Scientist: The target is Cmr5, a protein associated with the CRISPR type III-B/RAMP module, from Bacillaceae.

Its sequence is: MKSLDAHYANIALQSIQELEKSDEAFKTSFGSLCHQFPSMVRLNGLRLTVAFYESKKENTAHARYLAGLKAALGVSISANDIPERGAEYRRMTEQALRASIWFKRYAEAILKCSPTSEPVREGDV

The starting minibinder, 74 residues long, is: NEEEIDDFYVLVGVFLYKIGIKGDKEAFRALVKEIRSAPKENLRAVLEQVREFAEAYPDSEDLKEIYRLVKERL

Computed backbone of the complex, before any changes:
């Protein structure tokens, strides 16, 4: 385990723990966003994906996801603050995608856990 | 390899969540078994995660025991 991945994993799990008292509809929405975020970034880029999530009202699953991602990356993650292009943008995009994998892993394991106890081994394609 | 350690890290996190949030005794017993059989490098990889859960749920005797067992193996 690299220390960066451990940090992302801890923040992702902590974000899901904070949902324990939320209703099931909110948890389901958050889990769907965890699944969708890396695909949206790959298809549309980080800036547009963040801008789309920011277009939603406060206290939504979208806002909660961005708060968790900001905590994981340790920087402001707002469409206005994301570099327009270049090496810094690419690095931030790579970090966001790495962090998002841990959110997806725990969302699948905890928010959709089955009694079969099969480990979550799904890789993104 | 990294994939095996990452998979172990997720597995441990899921058990810690079930123990801390839900008081799941079956998850506790399963995690004890995993800790006793896991390689030391796997236990080093999860040590901080286990410590953080034990601190976050100080009323959980099961999480205290998990933390003690990991430290004992190391």
């Amino acid at each position: 385990m690299k220390s960066l991945d451990a940090h992302y994993a801890n923040i992702a799990l902590q974000s899901i723990q904070e949902l324990e008292k939320s209703d099931e509809a909110f948890k389901t929405s958050f889990g769907s966003l965890c699944h969708q975020f890396p695909s949206m970034v790959r298809l549309n880029g980080l800036r547009l994906t963040v801008a789309f999530y920011e277009s939603k009202k406060e206290n939504t699953a979208h806002a909660r996801y961005l708060a968790g991602l900001k905590a994981a990356l340790g920087v402001s993650i707002s469409a206005n603050d994301i570099p327009e292009r270049g090496a810094e943008y690419r690095r931030m995009t790579e970090q966001a995608l790495r962090a998002s994998i841990w959110f997806k892993r725990y969302a699948e394991a905890i928010l959709k856990c089955s009694p079969t106890s099969e480990p979550v081994r799904e890789g993104d394609v | 390899n990294e994939e095996e350690i990452d998979d172990f890290y997720v597995l441990v996190g899921v058990f810690l969540y079930k123990i801390g949030i839900k008081g799941d005794k079956e998850a506790f017993r399963a995690l004890v078994k995993e800790i006793r059989s896991a390689p030391k490098e796997n236990l080093r990889a999860v040590l901080e995660q286990v410590r953080e859960f034990a601190e976050a749920y100080p009323d959980s005797e099961d999480l205290k025991e998990i933390y003690r067992l990991v430290k004992e193996r190391l």

What is the site like?

Colleague: It is mostly helical. Target A6, A9, L13, W102, Y106, A109 and I110 offer nonpolar surface, alongside polar or charged D5, N10, Q17, E20 and R105, with M1 and K2 in a loop. All structures here are models, and the binding effects are predicted from them rather than measured.

Scientist: The first trial is D6->E + F53->H, in the binder's first and third helices. What do the old residues touch?

Colleague: That is unclear, because the starting design has no reliable placement. The variant scores above it and becomes the working design. Binder E6 rests against target M1 and W102 and forms a salt bridge with R105, though it sits near the like-charged D5. Binder H53 hydrogen-bonds to target Q17. Either mutation could explain the gain.

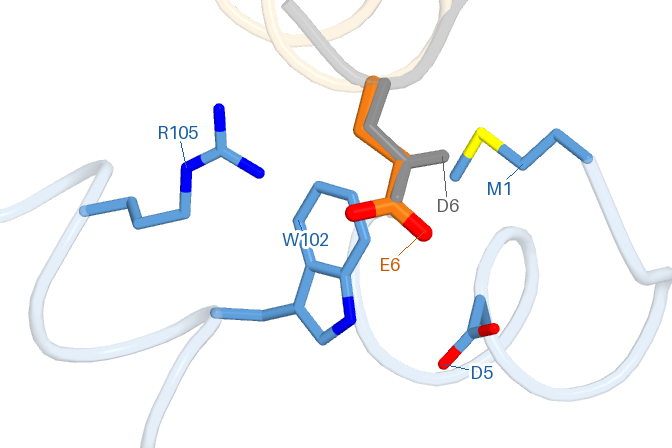
Binder D6->E with target M1, D5, W102 and R105, showing the old side chain in gray, the new in orange and target residues in blue. Throughout, dashed lines are the polar contacts of just the one model drawn; some don't hold up in repeat predictions, and the text doesn't count them.

Scientist: What about G13->I + Y17->S in helix 1? Binder G13 grazes target L13 and Y106, while binder Y17 lies against target Q17 and I110 and hydrogen-bonds to E20.

Colleague: Predicted affinity is far lower, and the binder's placement becomes uncertain. Isoleucine may crowd a close approach between helices, and serine probably cannot reach tyrosine's partners.

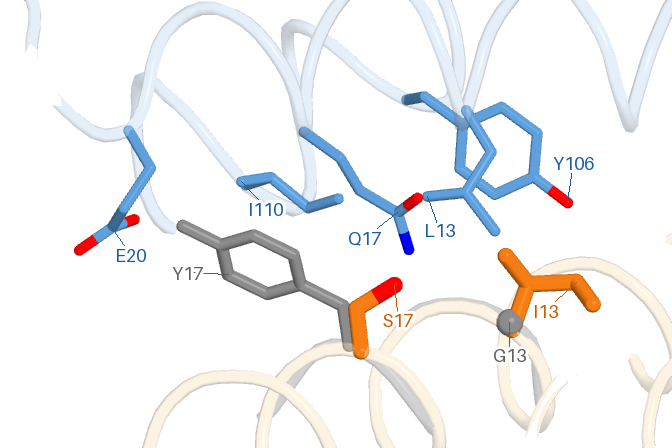
Binder G13->I + Y17->S, overlaid on the earlier pose, with target L13, Q17, E20, Y106 and I110.

Scientist: K33->E reverses a charge in binder helix 2, where the lysine has no consistent target contact. What happens?

Colleague: It is predicted to be harmless, with no real gain, so the working design keeps K33. Glutamate finds no lasting partner either, which probably explains the indifference.

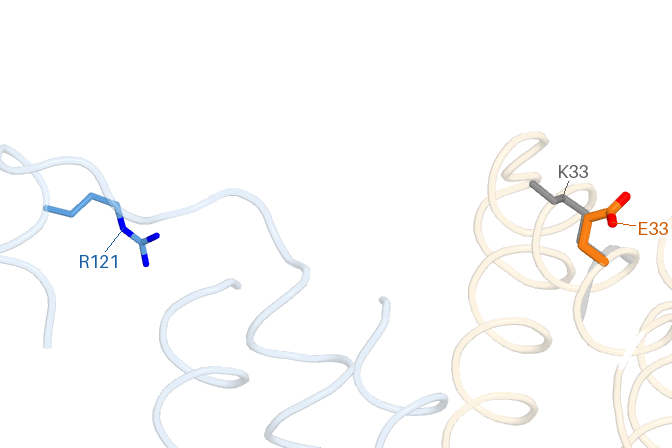
Binder K33->E with target R121.

Scientist: And Y17->I alone, replacing the binder tyrosine that meets target Q17, E20 and I110?

Colleague: That scores below the working design, with no dependable pose. Isoleucine is hydrophobic but lacks the ring and hydroxyl, suggesting that tyrosine's shape or hydrogen bond matters.

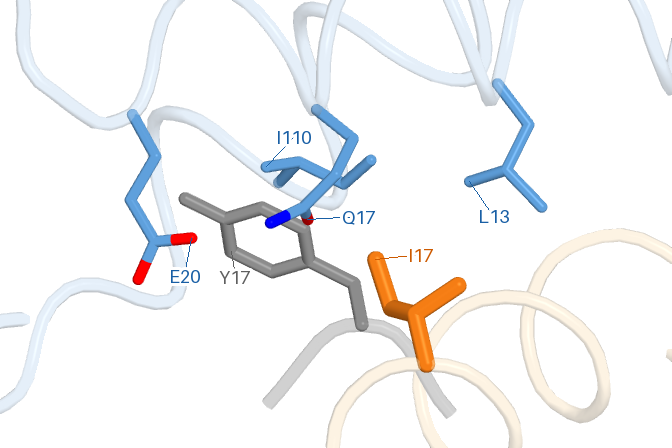
Binder Y17->I with target L13, Q17, E20 and I110.

Scientist: Next is E6->Q + F15->Y in helix 1. Binder E6 touches target M1, W102 and R105 near D5, while binder F15 has no regular partner.

Colleague: The modelled interface improves, and both mutations enter the working design. Binder Q6 keeps the packing and hydrogen-bonds to target R105, while binder Y15 stays unengaged. Removing a negative charge near target D5 may outweigh losing the salt bridge, though this trial cannot separate the two mutations.

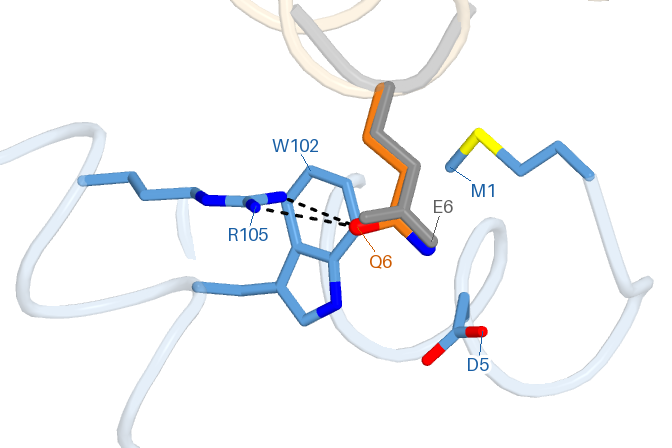
Binder E6->Q with target M1, D5, W102 and R105.

Scientist: Binder I5, early in helix 1, only brushes target M1. How does I5->F fare?

Colleague: It is expected to hurt. The phenylalanine makes no stable contact, and binder E2 and Q6 also lose their hold on target M1. The bulkier ring may unsettle the fit around the target's N-terminus.

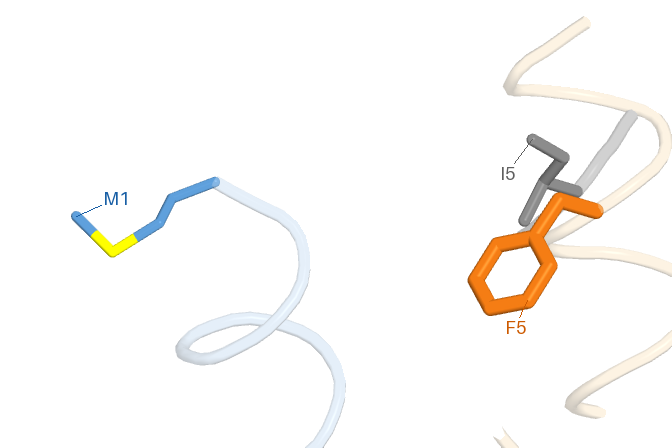
Binder I5->F with target M1.

Scientist: Consider A45->Y + H53->L in helix 3. Binder A45 lightly touches target M1, and binder H53 hydrogen-bonds to target Q17.

Colleague: The pair scores far below the working design and cannot be placed with confidence. Leucine's side chain cannot make that hydrogen bond, and tyrosine may be too large for alanine's spot. Either or both could be responsible.

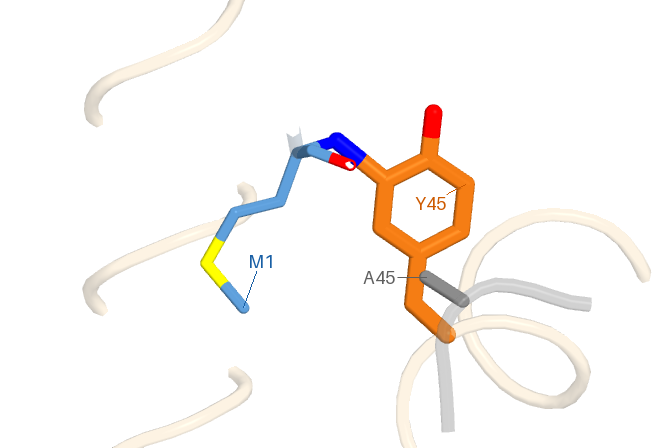
Binder A45->Y with target M1.

Scientist: What of Q6->K + Y9->W? Binder Q6 contacts target M1, W102 and R105. Binder Y9, a turn further along, nestles against target M1, A6 and A9 and hydrogen-bonds to N10.

Colleague: They are predicted to be very harmful, leaving no reliable pose. Lysine may be repelled by target R105, while tryptophan lacks the hydroxyl and may fit poorly over the alanines.

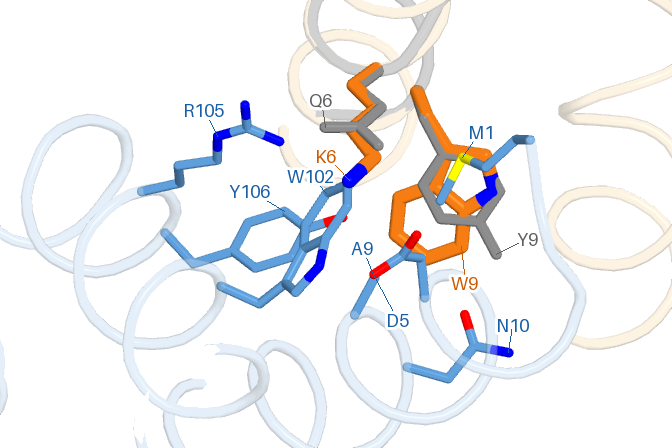
Binder Q6->K + Y9->W, overlaid on the earlier pose, with target M1, D5, A9, N10, W102, R105 and Y106.

Scientist: Then comes Q6->E + F28->Y. Binder Q6 has its hydrogen bond to target R105, and binder F28, in helix 2, has no persistent target contact.

Colleague: Predicted affinity is lower. Binder E6 forms salt bridges with target R98 and R105 but again sits near D5, and binder Y28 gains no partner. Repulsion from that aspartate may cost more than the bridges repay, although an effect of Y28 is not excluded.

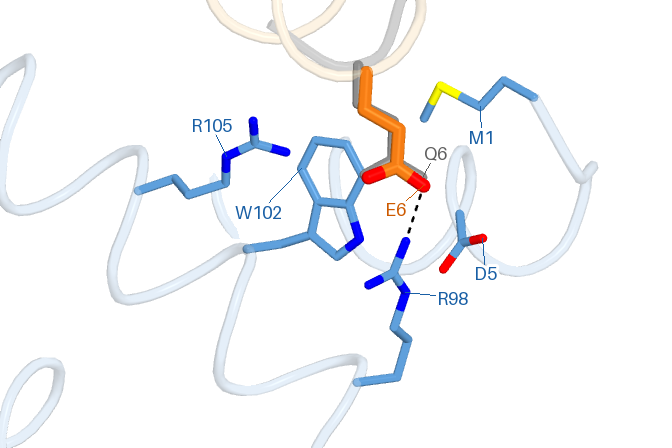
Binder Q6->E with target M1, D5, R98, W102 and R105.

Scientist: How about Y17->L + D24->G? Binder Y17 spans target Q17, E20 and I110, while binder D24 is a loop residue with no settled target contact.

Colleague: The modelled interface deteriorates sharply. Of those partners, leucine keeps only target Q17, and the glycine adds none. The lost packing and hydrogen bond are plausible causes, and glycine may also loosen the loop.

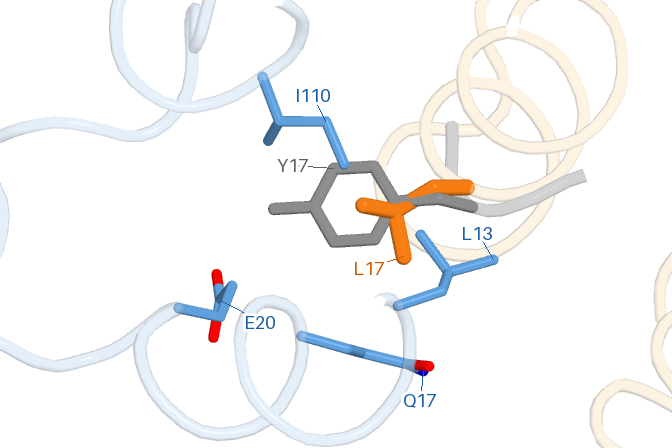
Binder Y17->L with target L13, Q17, E20 and I110.

Scientist: Binder V10, in the middle of helix 1, sits against target W102, R105 and Y106. What does V10->F do?

Colleague: Predicted affinity is much higher, and F10 joins the working design. It keeps those partners and reaches target A109, although binder V14 loses touch with target I110. The larger ring probably fills this aromatic patch more completely than valine does.

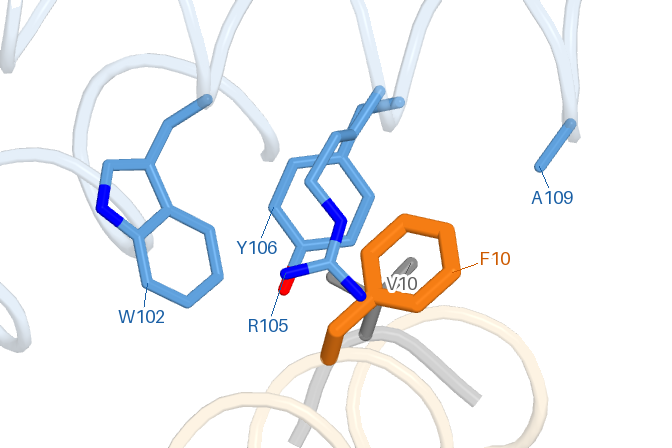
Binder V10->F with target W102, R105, Y106 and A109.

Scientist: Now take E2->M + Y57->I. Binder E2 leans on target M1 and hydrogen-bonds to the backbone of M1 and K2, close to D5. Binder Y57, in a loop, skims target Q17.

Colleague: This scores below the working design. Neither replacement holds a target contact. Methionine cannot reproduce glutamate's hydrogen bonds, which may matter more than relieving repulsion, but the loop mutation could contribute too.

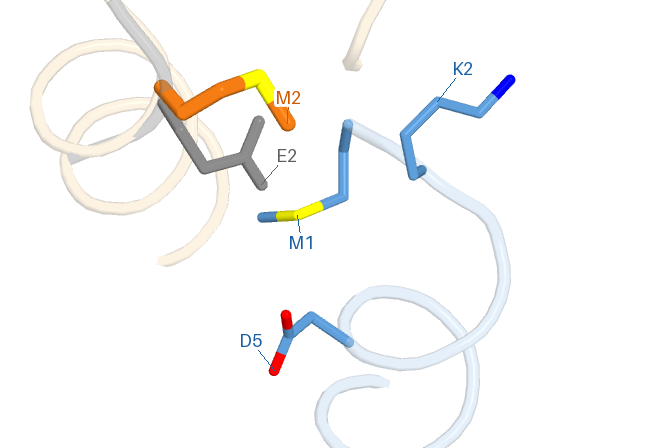
Binder E2->M with target M1, K2 and D5.

Scientist: And E2->F + I5->T? Both binder residues now rest on target M1, with E2 also bonding to the target backbone.

Colleague: That is expected to hurt badly. Both positions disengage, and binder Q6 loses target M1 as well. Phenylalanine lacks hydrogen-bonding groups and threonine offers less nonpolar surface, so together they likely release the target's N-terminus.

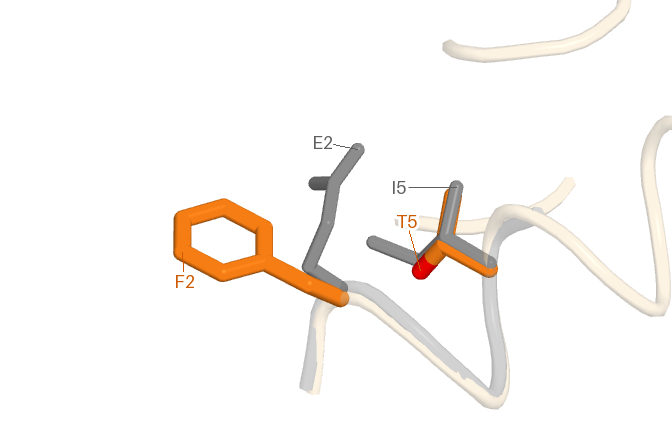
Binder E2->F + I5->T, with the old binder overlaid on the new pose and no target residue near enough to draw.

Scientist: What about F10->V + Y57->T? Binder F10 covers target W102, R105, Y106 and A109, and binder Y57 just reaches target Q17.

Colleague: The variant scores far below the working design. Valine loses target A109, threonine has no lasting contact, and binder D7 loses its salt bridge to target R105. Binder Q6 and V14 regain target R105 and I110, respectively, apparently without compensating. This fits the earlier single mutation at position 10, though T57 may share the blame.

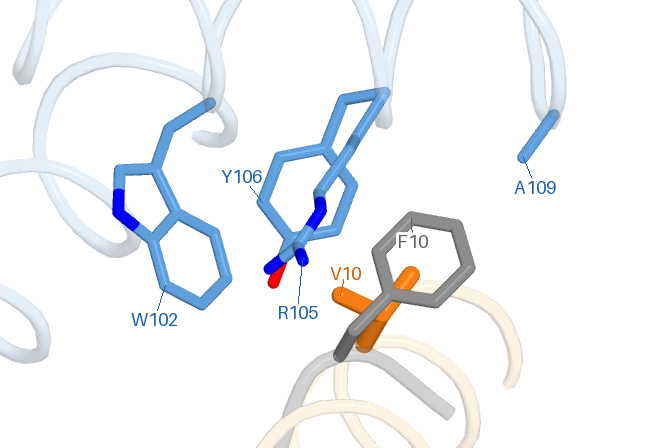
Binder F10->V with target W102, R105, Y106 and A109.

Scientist: Next is E2->N + Y17->F. Binder E2 hydrogen-bonds to the backbone of target M1 and K2, and binder Y17 to target E20.

Colleague: The modelled interface deteriorates. Phenylalanine preserves the packing against target Q17 and I110 but loses the bond to E20, while asparagine only grazes target K2. The missing hydrogen bonds probably matter, but their separate costs are unknown.

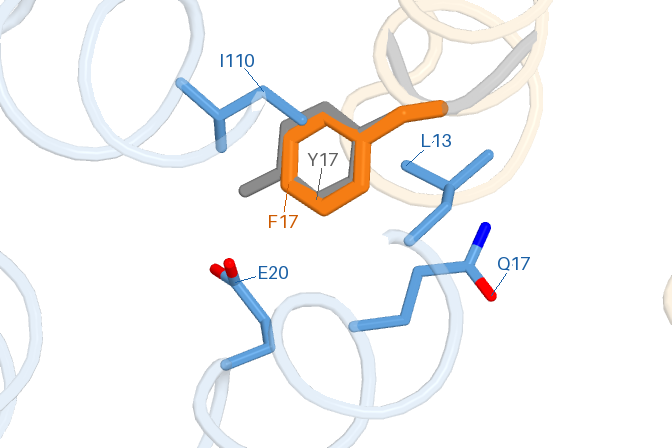
Binder Y17->F, with the old binder overlaid on the new pose, beside target L13, Q17, E20 and I110.

Scientist: How does Q6->E + Y17->L fare? Binder Q6 now hydrogen-bonds to target D5 and touches M1 and W102. Binder Y17 still meets target Q17, E20 and I110.

Colleague: Predicted affinity is much lower. Binder E6 pairs with target R98 but lies near D5. Leucine contacts target L13, Q17 and I110 without bonding to E20. Binder I21 and Y57 gain contacts with target Q17, while binder H53 loses its bond there and binder K22 loses its salt bridge to target E20. The new contacts seem a poor trade for the lost polar ones and the added repulsion.

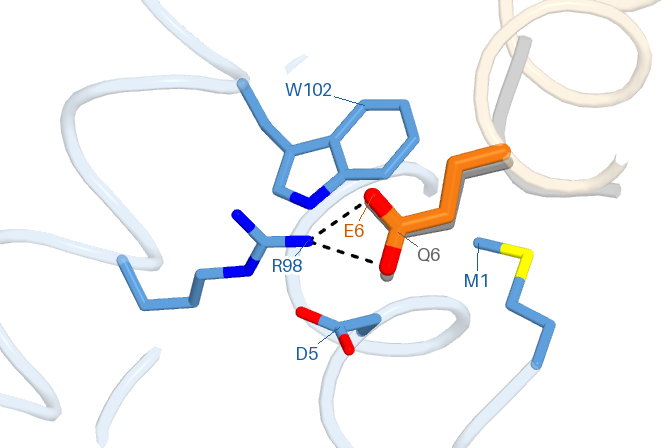
Binder Q6->E with target M1, D5, R98 and W102.

Scientist: And I5->Y + Y9->W? Both binder residues touch target M1, and Y9 also engages target A6, A9 and N10.

Colleague: The pair is predicted to be strongly harmful, and no trustworthy pose emerges. Two larger side chains may overcrowd this end of the site, but there are no contacts to confirm that.

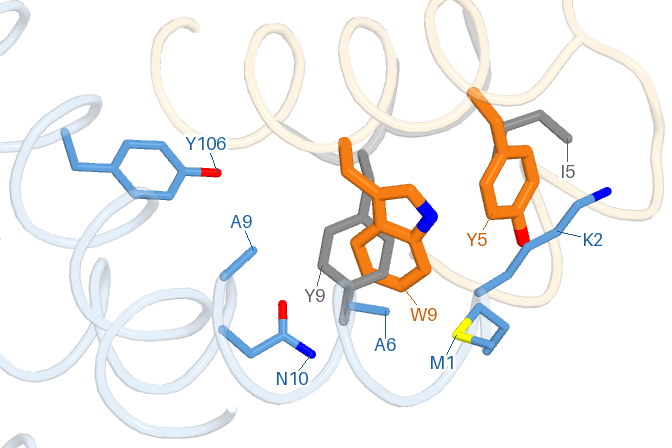
Binder I5->Y + Y9->W with target M1, K2, A6, A9, N10 and Y106.

Scientist: Which design is best overall?

Colleague: The one carrying D6->Q + V10->F + F15->Y + F53->H. It scores far above the start and has a confidently modelled interface.

Its sequence is: NEEEIQDFYFLVGVYLYKIGIKGDKEAFRALVKEIRSAPKENLRAVLEQVREHAEAYPDSEDLKEIYRLVKERL

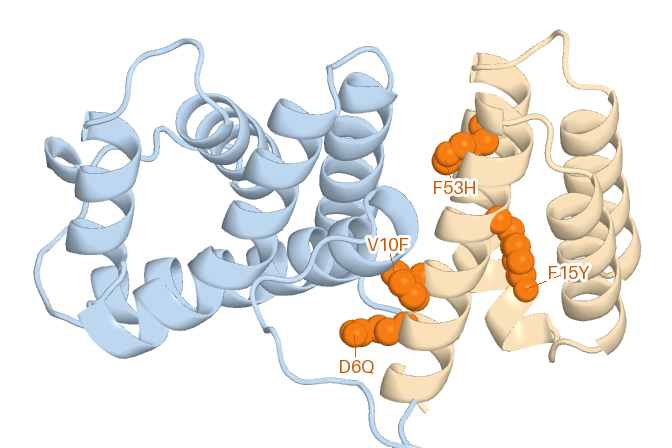
The final complex, with the target pale blue, the binder pale orange and side chains that differ from the start as orange spheres.

Scientist: So what does this target want from a binder?

Colleague: The predictions favor a row of aromatic residues along binder helix 1. The clearest evidence is for phenylalanine at 10, against target W102, R105, Y106 and A109, and tyrosine at 17, with its ring on target Q17 and I110 and its hydroxyl toward E20. Tyrosine at 9 similarly combines packing with a bond to target N10, though it is only ever changed in pairs.

Around that core, they favor isoleucine at 5 against target M1 and, judging from paired mutations, glutamate at 2 for the target backbone, neutral glutamine at 6 between target D5 and R105, and histidine at 53 for target Q17. Binder D7 and K22 add salt bridges to target R105 and E20, and binder V14 and I21 add packing, but none of these is varied.

The predictions argue against aromatic bulk at 5 and against replacing the tyrosine at 17. Less certainly, they disfavor charge at 6 and larger side chains at 9, 13 and 45.